# Reading a minibinder interface: the ISAs1 family transposase

The target is an ISAs1 family transposase from Escherichia coli, possibly just one domain of it. Its binding site is a mostly helical surface with adjoining loops, and the binder is a helical miniprotein of 83 residues.

Target sequence: MELKKLMEHISIIPDYRQPWKVEHKLSDILLLTICAVISGAEGWEDIENFGETHLDFLKQYGDFENGIPVHDTIARVVSCISPAKFHECFINWMRDCHS

Starting binder: HFYKLLNNKKNAHVALKVGDYRMNLLMAKLGKVSIDVLKKKLEEVEKFIDKELSPEEAEKMKKELRREFEKAKKEIEERAAAQ

This is the structural model for those sequences.
Amino acid sequence: MELKKLMEHISIIPDYRQPWKVEHKLSDILLLTICAVISGAEGWEDIENFGETHLDFLKQYGDFENGIPVHDTIARVVSCISPAKFHECFINWMRDCHS
Amino acid sequence: HFYKLLNNKKNAHVALKVGDYRMNLLMAKLGKVSIDVLKKKLEEVEKFIDKELSPEEAEKMKKELRREFEKAKKEIEERAAAQ
Repeated sequence: MELKKLMEHISIIPDYRQPWKVEHKLSDILLLTICAVISGAEGWEDIENFGETHLDFLKQYGDFENGIPVHDTIARVVSCISPAKFHECFINWMRDCHS
Repeated sequence: HFYKLLNNKKNAHVALKVGDYRMNLLMAKLGKVSIDVLKKKLEEVEKFIDKELSPEEAEKMKKELRREFEKAKKEIEERAAAQ
């Protein structure tokens, strides 16, 4: 299973925000969130802490030159994505991971 | 540790199912998923875990997911009562 394939699936989700106003792309916030929740994060602060602890790992797959977004930003951005869309991304990712 | 979970095919499938459930748990805290839907998804993940993991690993994981569910349910109910 490869995180590059995950990034491909989540990168097609449109970001409603103005691109010049954001420090972190939607795909990068989703990468952080997904990795953290798989690892057992139970809330938005846990996700922020996961990002800070695993920054070097996350930089391999996403742009975190500005560090890790604060938990309120993570929650706000994720709240704009439907649960069905997240489920679709996980299903598509599982289908791509066949080795 | 995390990377090893994703690189093992069996563990990766469990990790993805658990991850999907945990995303729904977070969405439930935002009011976008009902507690009833979240419980159904928990039951589905528990069945999957029973098929894929040893009995000892499965019980440990299910206990963790159930604890997370009960904490989220309590938080959601307290928030609703405060409104």

The site includes the nonpolar target residues V37, I38, W44, P83, F86, F90, W93 and M94, alongside polar ones such as E42 and H87. All structures and changes in binding described here are computed, not measured in a laboratory.

Mutations always refer to the binder. Each variant is built from and compared with the parent sequence, the best design up to that point, which changes only when mutations are said to carry forward.

## Y3F and M27E

What happens when Y3F in helix 1 is paired with M27E in helix 2?

The variant is predicted to bind worse. In the parent, Y3 rests on target F57, and M27 on target V78, P83 and F86. The variant cannot be placed reliably, so its contacts are unknown. Burying a charge in that nonpolar patch is a plausible cost, though Y3F may contribute.

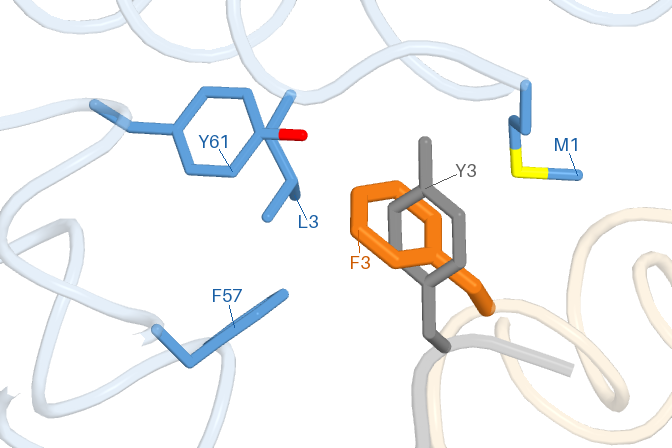
Y3F near target L3, F57 and Y61, with the old side chain gray, the new one orange and target residues blue. These views use one predicted model apiece and draw its polar contacts as dashes; only those that persist from model to model count as bonds in the text.

## A12I and M23F

How does helix 2 take A12I and M23F?

Predicted binding is about unchanged. M23 lies against target T33, V37, F86 and F90, whereas F23 meets target V78 and F86. I12 only grazes target C97. One set of hydrophobic contacts seems to substitute for another.

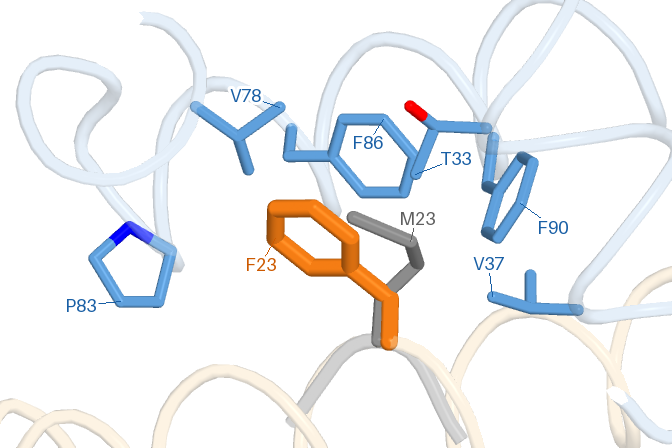
M23F among target T33, V37, V78, F86 and F90.

## L6Y and L26N

What follows from replacing two leucines through L6Y and L26N?

The pair is predicted to destabilize the complex greatly. L6 normally meets target W93, and L26 covers target G43 and W44. No dependable arrangement emerges for the variant. A small polar asparagine may cover tryptophan poorly, or tyrosine may crowd its neighbors.

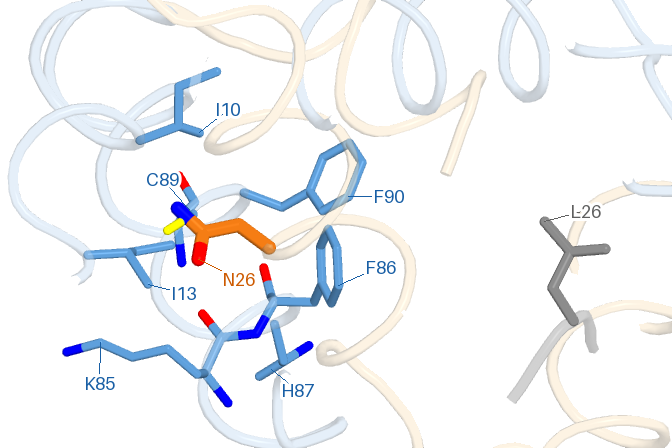
L26N, with the variant laid onto the parent's pose and target K85, F86, H87 and F90 drawn.

## G19A and K32R

Do G19A in helix 2 and K32R in the following loop make a difference?

The variant performs much like its parent in silico. Alanine's methyl group settles against target I38 and F90, which glycine only skims. R32 keeps lysine's hydrogen bond to the target S79 backbone but gives up its packing against target S79 and P83.

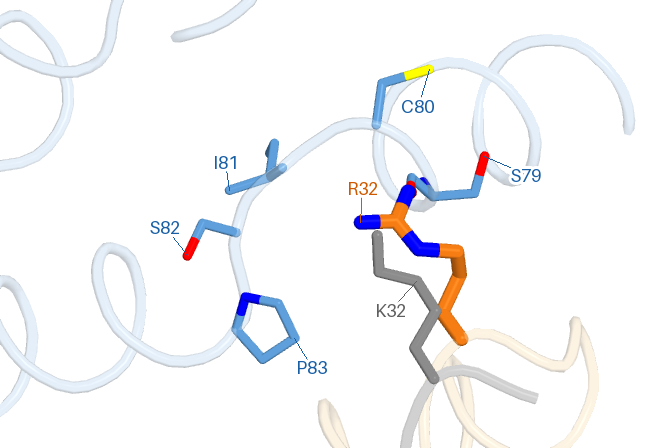
K32R beside target residues S79 through P83.

## M23K and M27F

What is the effect of exchanging two helix 2 methionines through M23K and M27F?

The modelled complex is about as stable as before. K23 leaves target T33 and V37, stays against F86 and F90, and hydrogen-bonds to H87. Lysine's long carbon stem may stand in for methionine while its tip finds a polar partner. F27 occupies the same patch as M27.

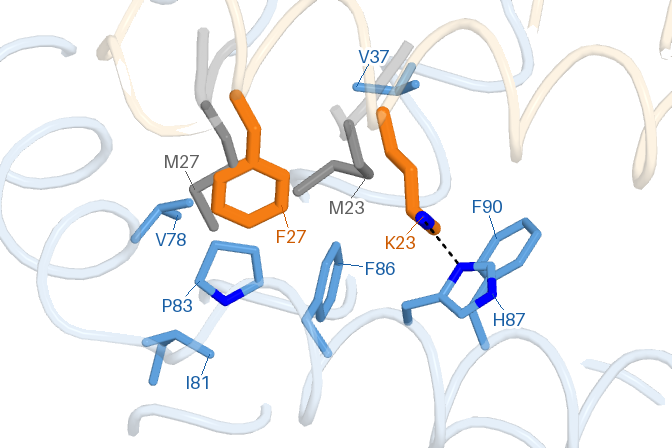
M23K and M27F with target V78, P83, F86, H87 and F90.

## F2L and G19A

How does G19A fare alongside F2L in helix 1?

Expected binding stays level. L2 reaches target C35, I38 and F57, just as F2 does, and A19 again meets target I38 and F90. Position 2 apparently does not require an aromatic ring.

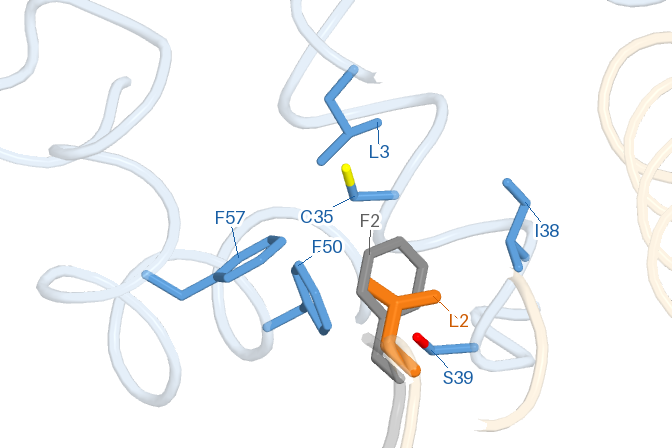
F2L near target C35, I38 and F57.

## D20V and K32Y

What comes of removing two charges with D20V and K32Y?

The variant is expected to be a much weaker binder. In the parent, D20 hydrogen-bonds to target H87, and K32 to the target S79 backbone. Valine's side chain cannot hydrogen-bond, and tyrosine differs from lysine in shape. Either could matter, but the variant's placement is too uncertain to tell.

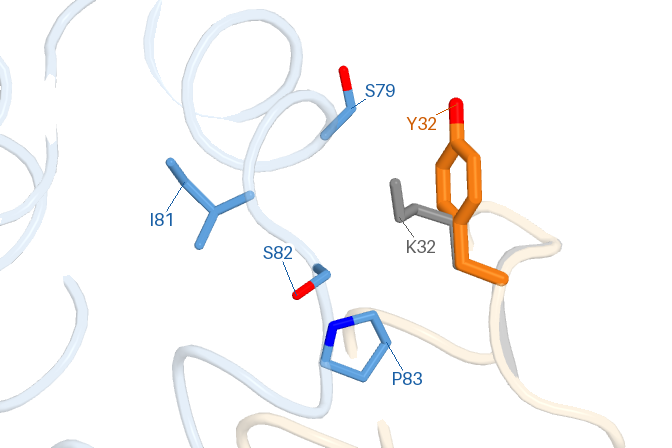
K32Y near target S79 and P83, with the variant superimposed on the parent's pose.

## N24Q and K41R

What do N24Q in helix 2 and K41R in helix 3 do together?

They are predicted to stabilize the complex greatly, and both carry forward. N24 hardly reaches target P83, but glutamine, one carbon longer, hydrogen-bonds to its backbone. R41 lies against target H87, whereas K41 has no consistent partner. Extra reach may help at either position, although contacts also change elsewhere, with binder H13 meeting target W93.

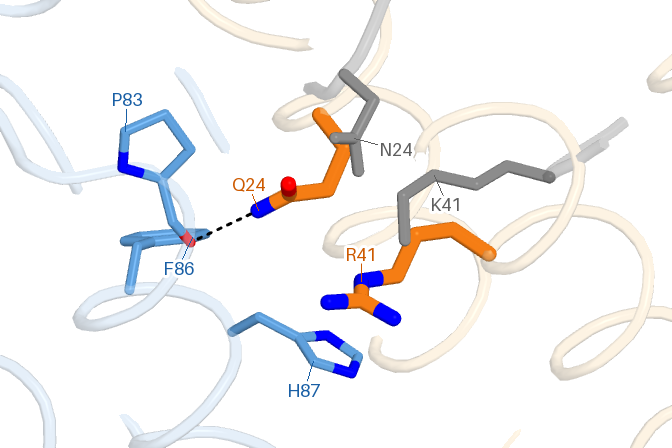
N24Q and K41R with target P83, F86 and H87.

## L16A and Q24N

What if L16A accompanies the reversal Q24N?

Predicted binding hardly moves. A16 retains leucine's contact with target W93 and adds M94, while N24 loses the bond to target P83. That bond may be dispensable, or new packing, such as binder M23 against target F90, may compensate.

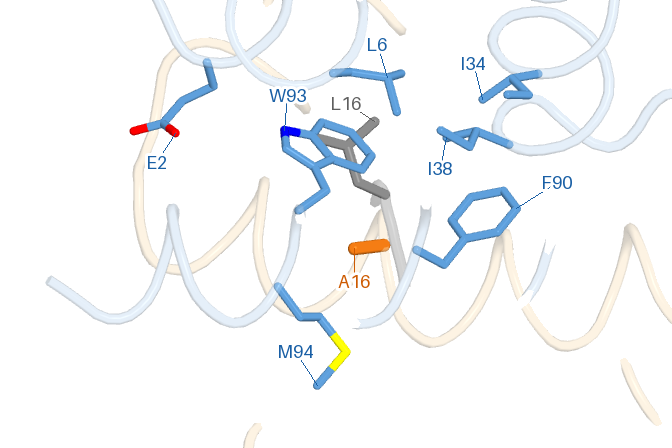
L16A near target F90, W93 and M94.

## L26F and K71R

How does the design respond to L26F in helix 2 and K71R in helix 4?

It underperforms in silico. F26 keeps leucine's contacts with target V37 and W44 and adds I47, and R71 preserves the salt bridge to target E42. However, the binder shifts, losing contacts with target E2, L3 and W93. The larger ring may fit only at the expense of packing elsewhere.

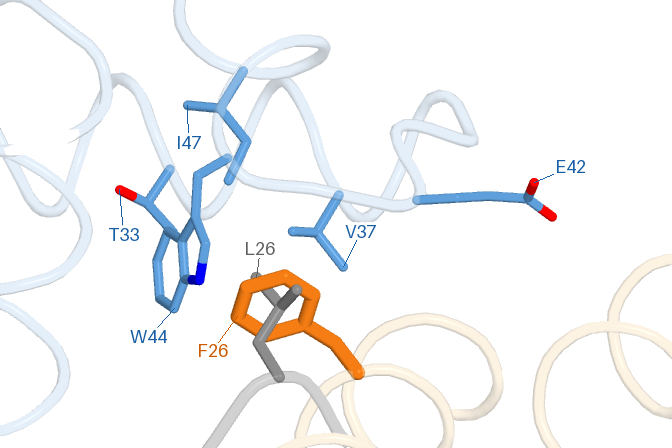
L26F beside target V37, W44 and I47.

## G19D and D20Y

Where do the adjacent mutations G19D and D20Y lead?

The variant is predicted to bind far worse, and it adopts no trustworthy position on the target. G19 sits close to nonpolar target V37 and I38, probably a poor setting for a carboxylate. D20Y also removes the aspartate that bonds to target H87. Either change could be responsible.

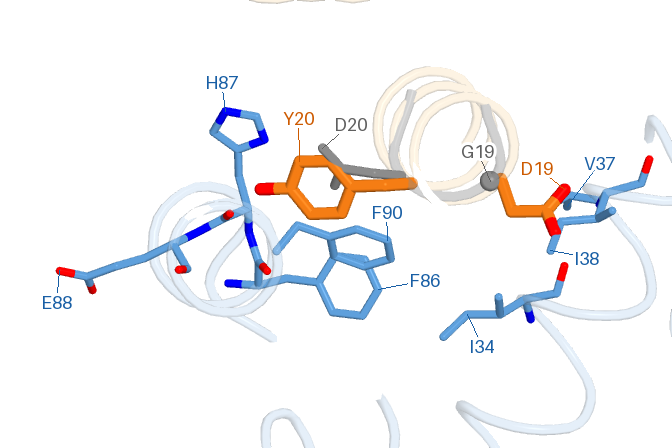
G19D and D20Y overlaid on the parent's pose, with target V37, I38, H87 and F90.

## F2L and L16I

What happens when F2L is combined with L16I in helix 2?

The variant is expected to be a stronger binder, and both mutations carry forward. L16 rests on target W93, while I16 also reaches F90, M94 and C97. L2 keeps target C35 and F57 and adds I38. Since F2L appeared earlier in a neutral pair, isoleucine's different branching is the likelier cause, though it is not tested alone.

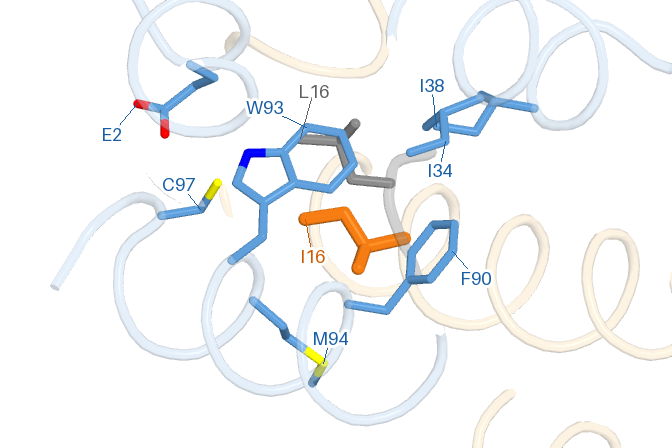
L16I among target F90, W93, M94 and C97.

## K17Y and L26Y

How do two helix 2 tyrosines, K17Y and L26Y, affect the complex?

They are predicted to destabilize it severely. Y17 touches target M94 as lysine does. Y26 adds packing with target I47 and hydrogen bonds to the target A41 and G43 backbone, yet binder L2, L6 and M23 each lose hydrophobic contact. As with phenylalanine, a ring at position 26 may unsettle the wider interface.

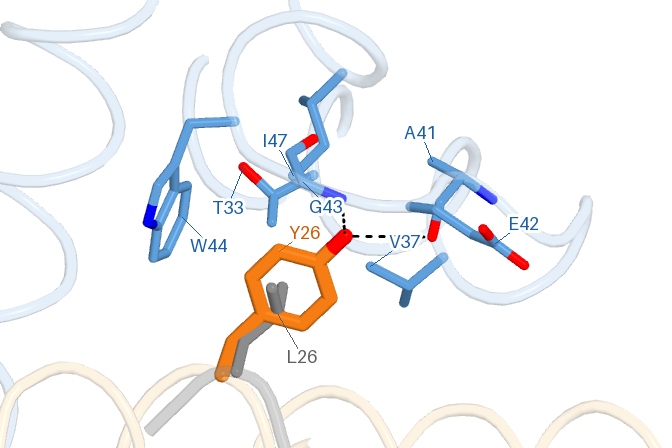
L26Y with target V37, A41, G43, W44 and I47.

## L2T and M27Y

What results from L2T in helix 1 and M27Y in helix 2?

The variant roughly matches its parent in silico. The smaller T2 keeps target I38 but lets go of C35 and F57. Y27 retains methionine's contacts with target P83 and F86 and hydrogen-bonds to the target V78 and I81 backbone. A loss and a gain may cancel.

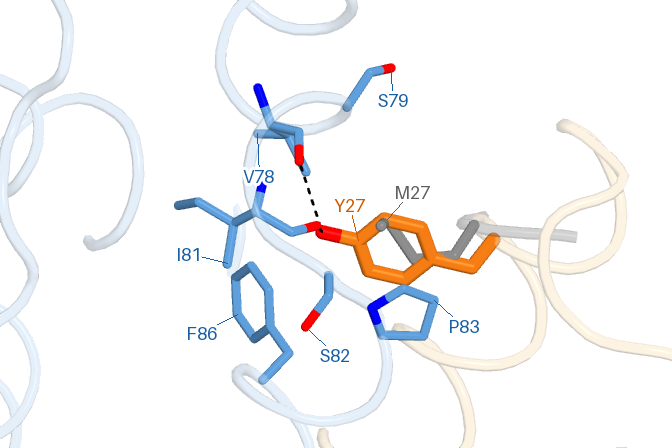
M27Y near target V78, I81, P83 and F86.

## L2F and E68Q

What does the reversal L2F do when joined by E68Q in helix 4?

The variant is predicted to bind better, and both mutations carry forward. E68 places a negative charge beside target E42. Neutral Q68 stays against that residue and hydrogen-bonds to the target G40 backbone. Relief of repulsion is a reasonable explanation, but F2 also adds contact with target L3 and may share the credit.

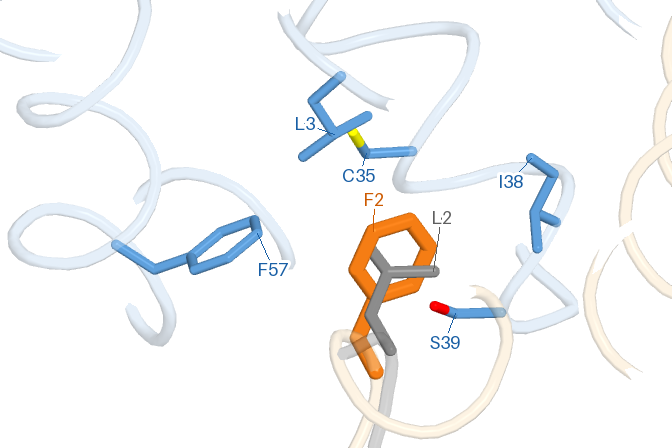
L2F beside target L3, C35, I38 and F57.

## M27F and K29F

How does the end of helix 2 handle M27F and K29F?

The variant underperforms by a wide margin in silico. F27 extends methionine's packing to target V78 and I81. K29 hydrogen-bonds to the target E42 backbone, whereas F29 merely brushes that residue. Rings at position 27 were tolerated earlier, so suspicion falls on losing the lysine.

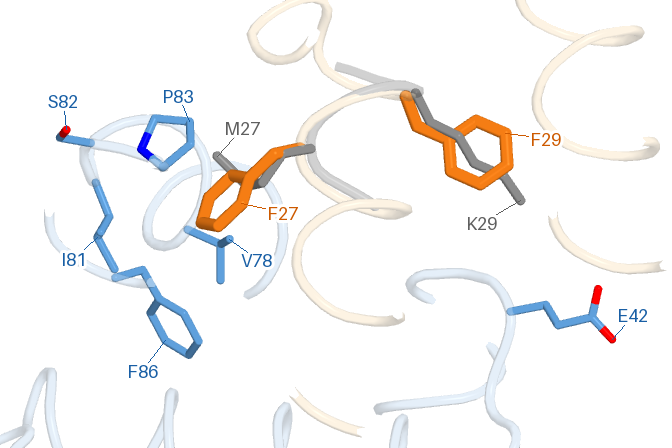
M27F and K29F with target E42, V78, I81, P83 and F86.

## H13M and G19W

What is the outcome of H13M and G19W, both in helix 2?

A much weaker binder is expected. H13 hydrogen-bonds to the backbone of target M94 and C97, while M13 finds no lasting partner. W19 spreads across target I34, V37, F86, H87 and F90, but binder L6 loses target E2 and L3. Tryptophan may act as a wedge where glycine allows a close approach.

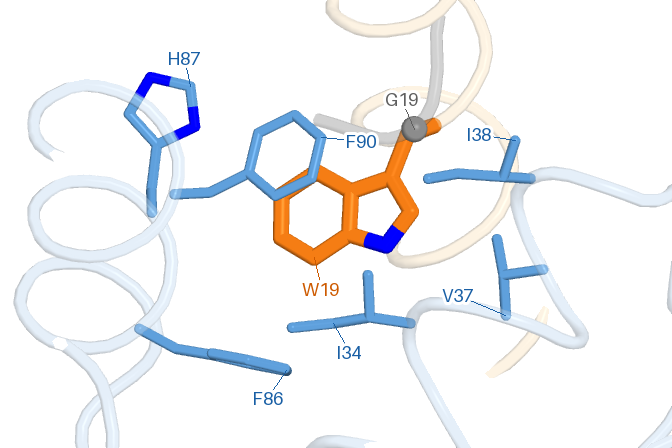
G19W among target I34, V37, F86, H87 and F90.

## L6M and R67W

What changes with L6M in helix 1 and R67W in helix 4?

The variant is predicted to bind much worse. L6 nestles against target E2, L3 and W93, and its backbone bonds to target H98; M6 scarcely reaches E2. W67 loses arginine's salt bridge to target E42 and makes no stable replacement. Both losses plausibly count.

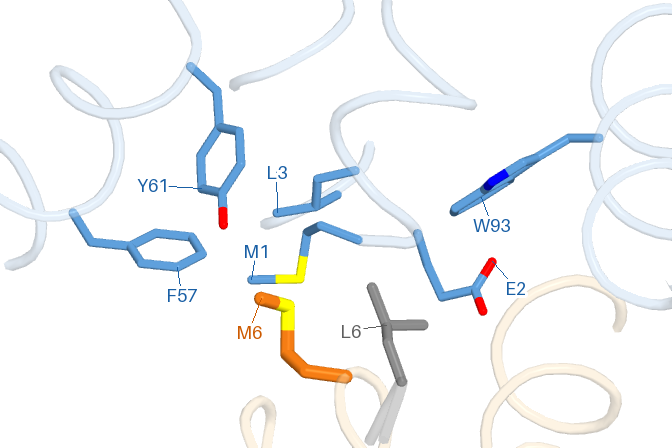
L6M near target E2, L3 and W93.

## H13R and D20F

How do H13R and D20F play out in helix 2?

The pair is predicted to destabilize the complex sharply. R13 leans on target E2 instead of bonding to the M94 and C97 backbone. F20 meets the target's L6, F86, F90 and W93 but forfeits the hydrogen bond to H87. Added hydrophobic contact apparently fails to replace these polar links.

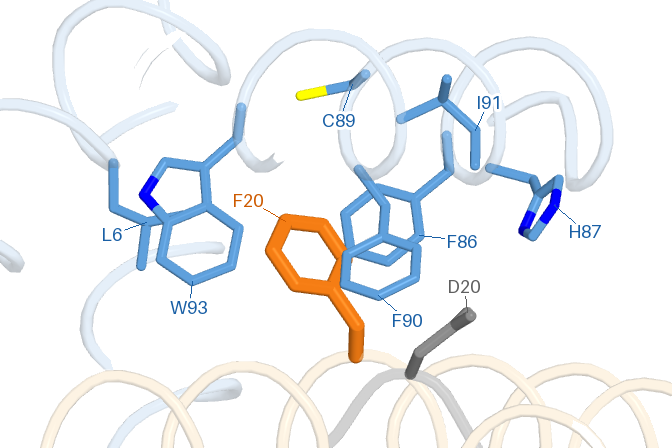
D20F with target L6, F86, H87, F90 and W93.

## The resulting design

The best design overall is the variant made by L2F and E68Q. It differs from the start by L16I, N24Q, K41R and E68Q, has a confidently modelled interface, and is predicted to bind far better.

Final binder: HFYKLLNNKKNAHVAIKVGDYRMQLLMAKLGKVSIDVLKKRLEEVEKFIDKELSPEEAEKMKKELRRQFEKAKKEIEERAAAQ

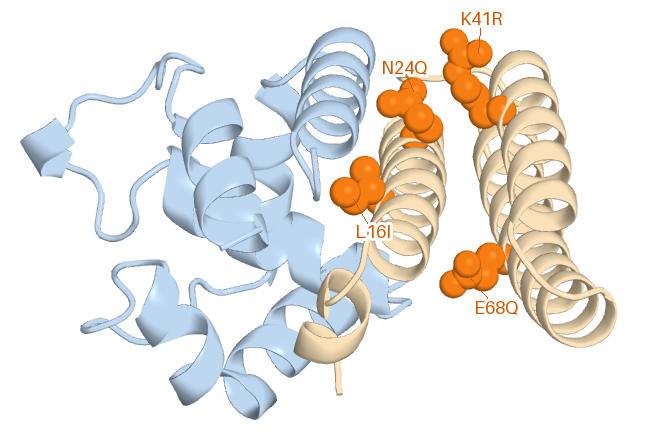
The whole final complex, with the target pale blue, the binder pale orange and side chains that differ from the start as orange spheres.

## What this target wants from a binder

Because the mutations come in pairs, preferences at single positions are inferences. The predictions favor a hydrophobic face on helix 2: isoleucine at 16 against target F90, W93 and M94, methionine at 23 against target V37 and F86, and leucine at 26 against target W44. Position 23 also tolerates phenylalanine or lysine, and 27 accepts methionine or an aromatic ring. Position 19 is best kept as glycine or alanine. On helix 1, leucine at 6 and phenylalanine or leucine at 2 extend the face.

Around it, the predictions favor polar side chains with specific partners. Binder D20 pairs with target H87, while binder H13, K29, K32 and, less critically, Q24 reach the target backbone. Near target E42, positive R67 and neutral Q68 are preferred. R41 arrives with a large predicted gain, although its target contact does not persist in the final model.

The predictions disfavor pairs that put an acid at 19 or 27, tryptophan at 19, or a ring or asparagine at 26, as well as those that replace binder L6, H13, D20, K29 or R67. They favor modest adjustments of reach, shape and charge that preserve the surrounding interface.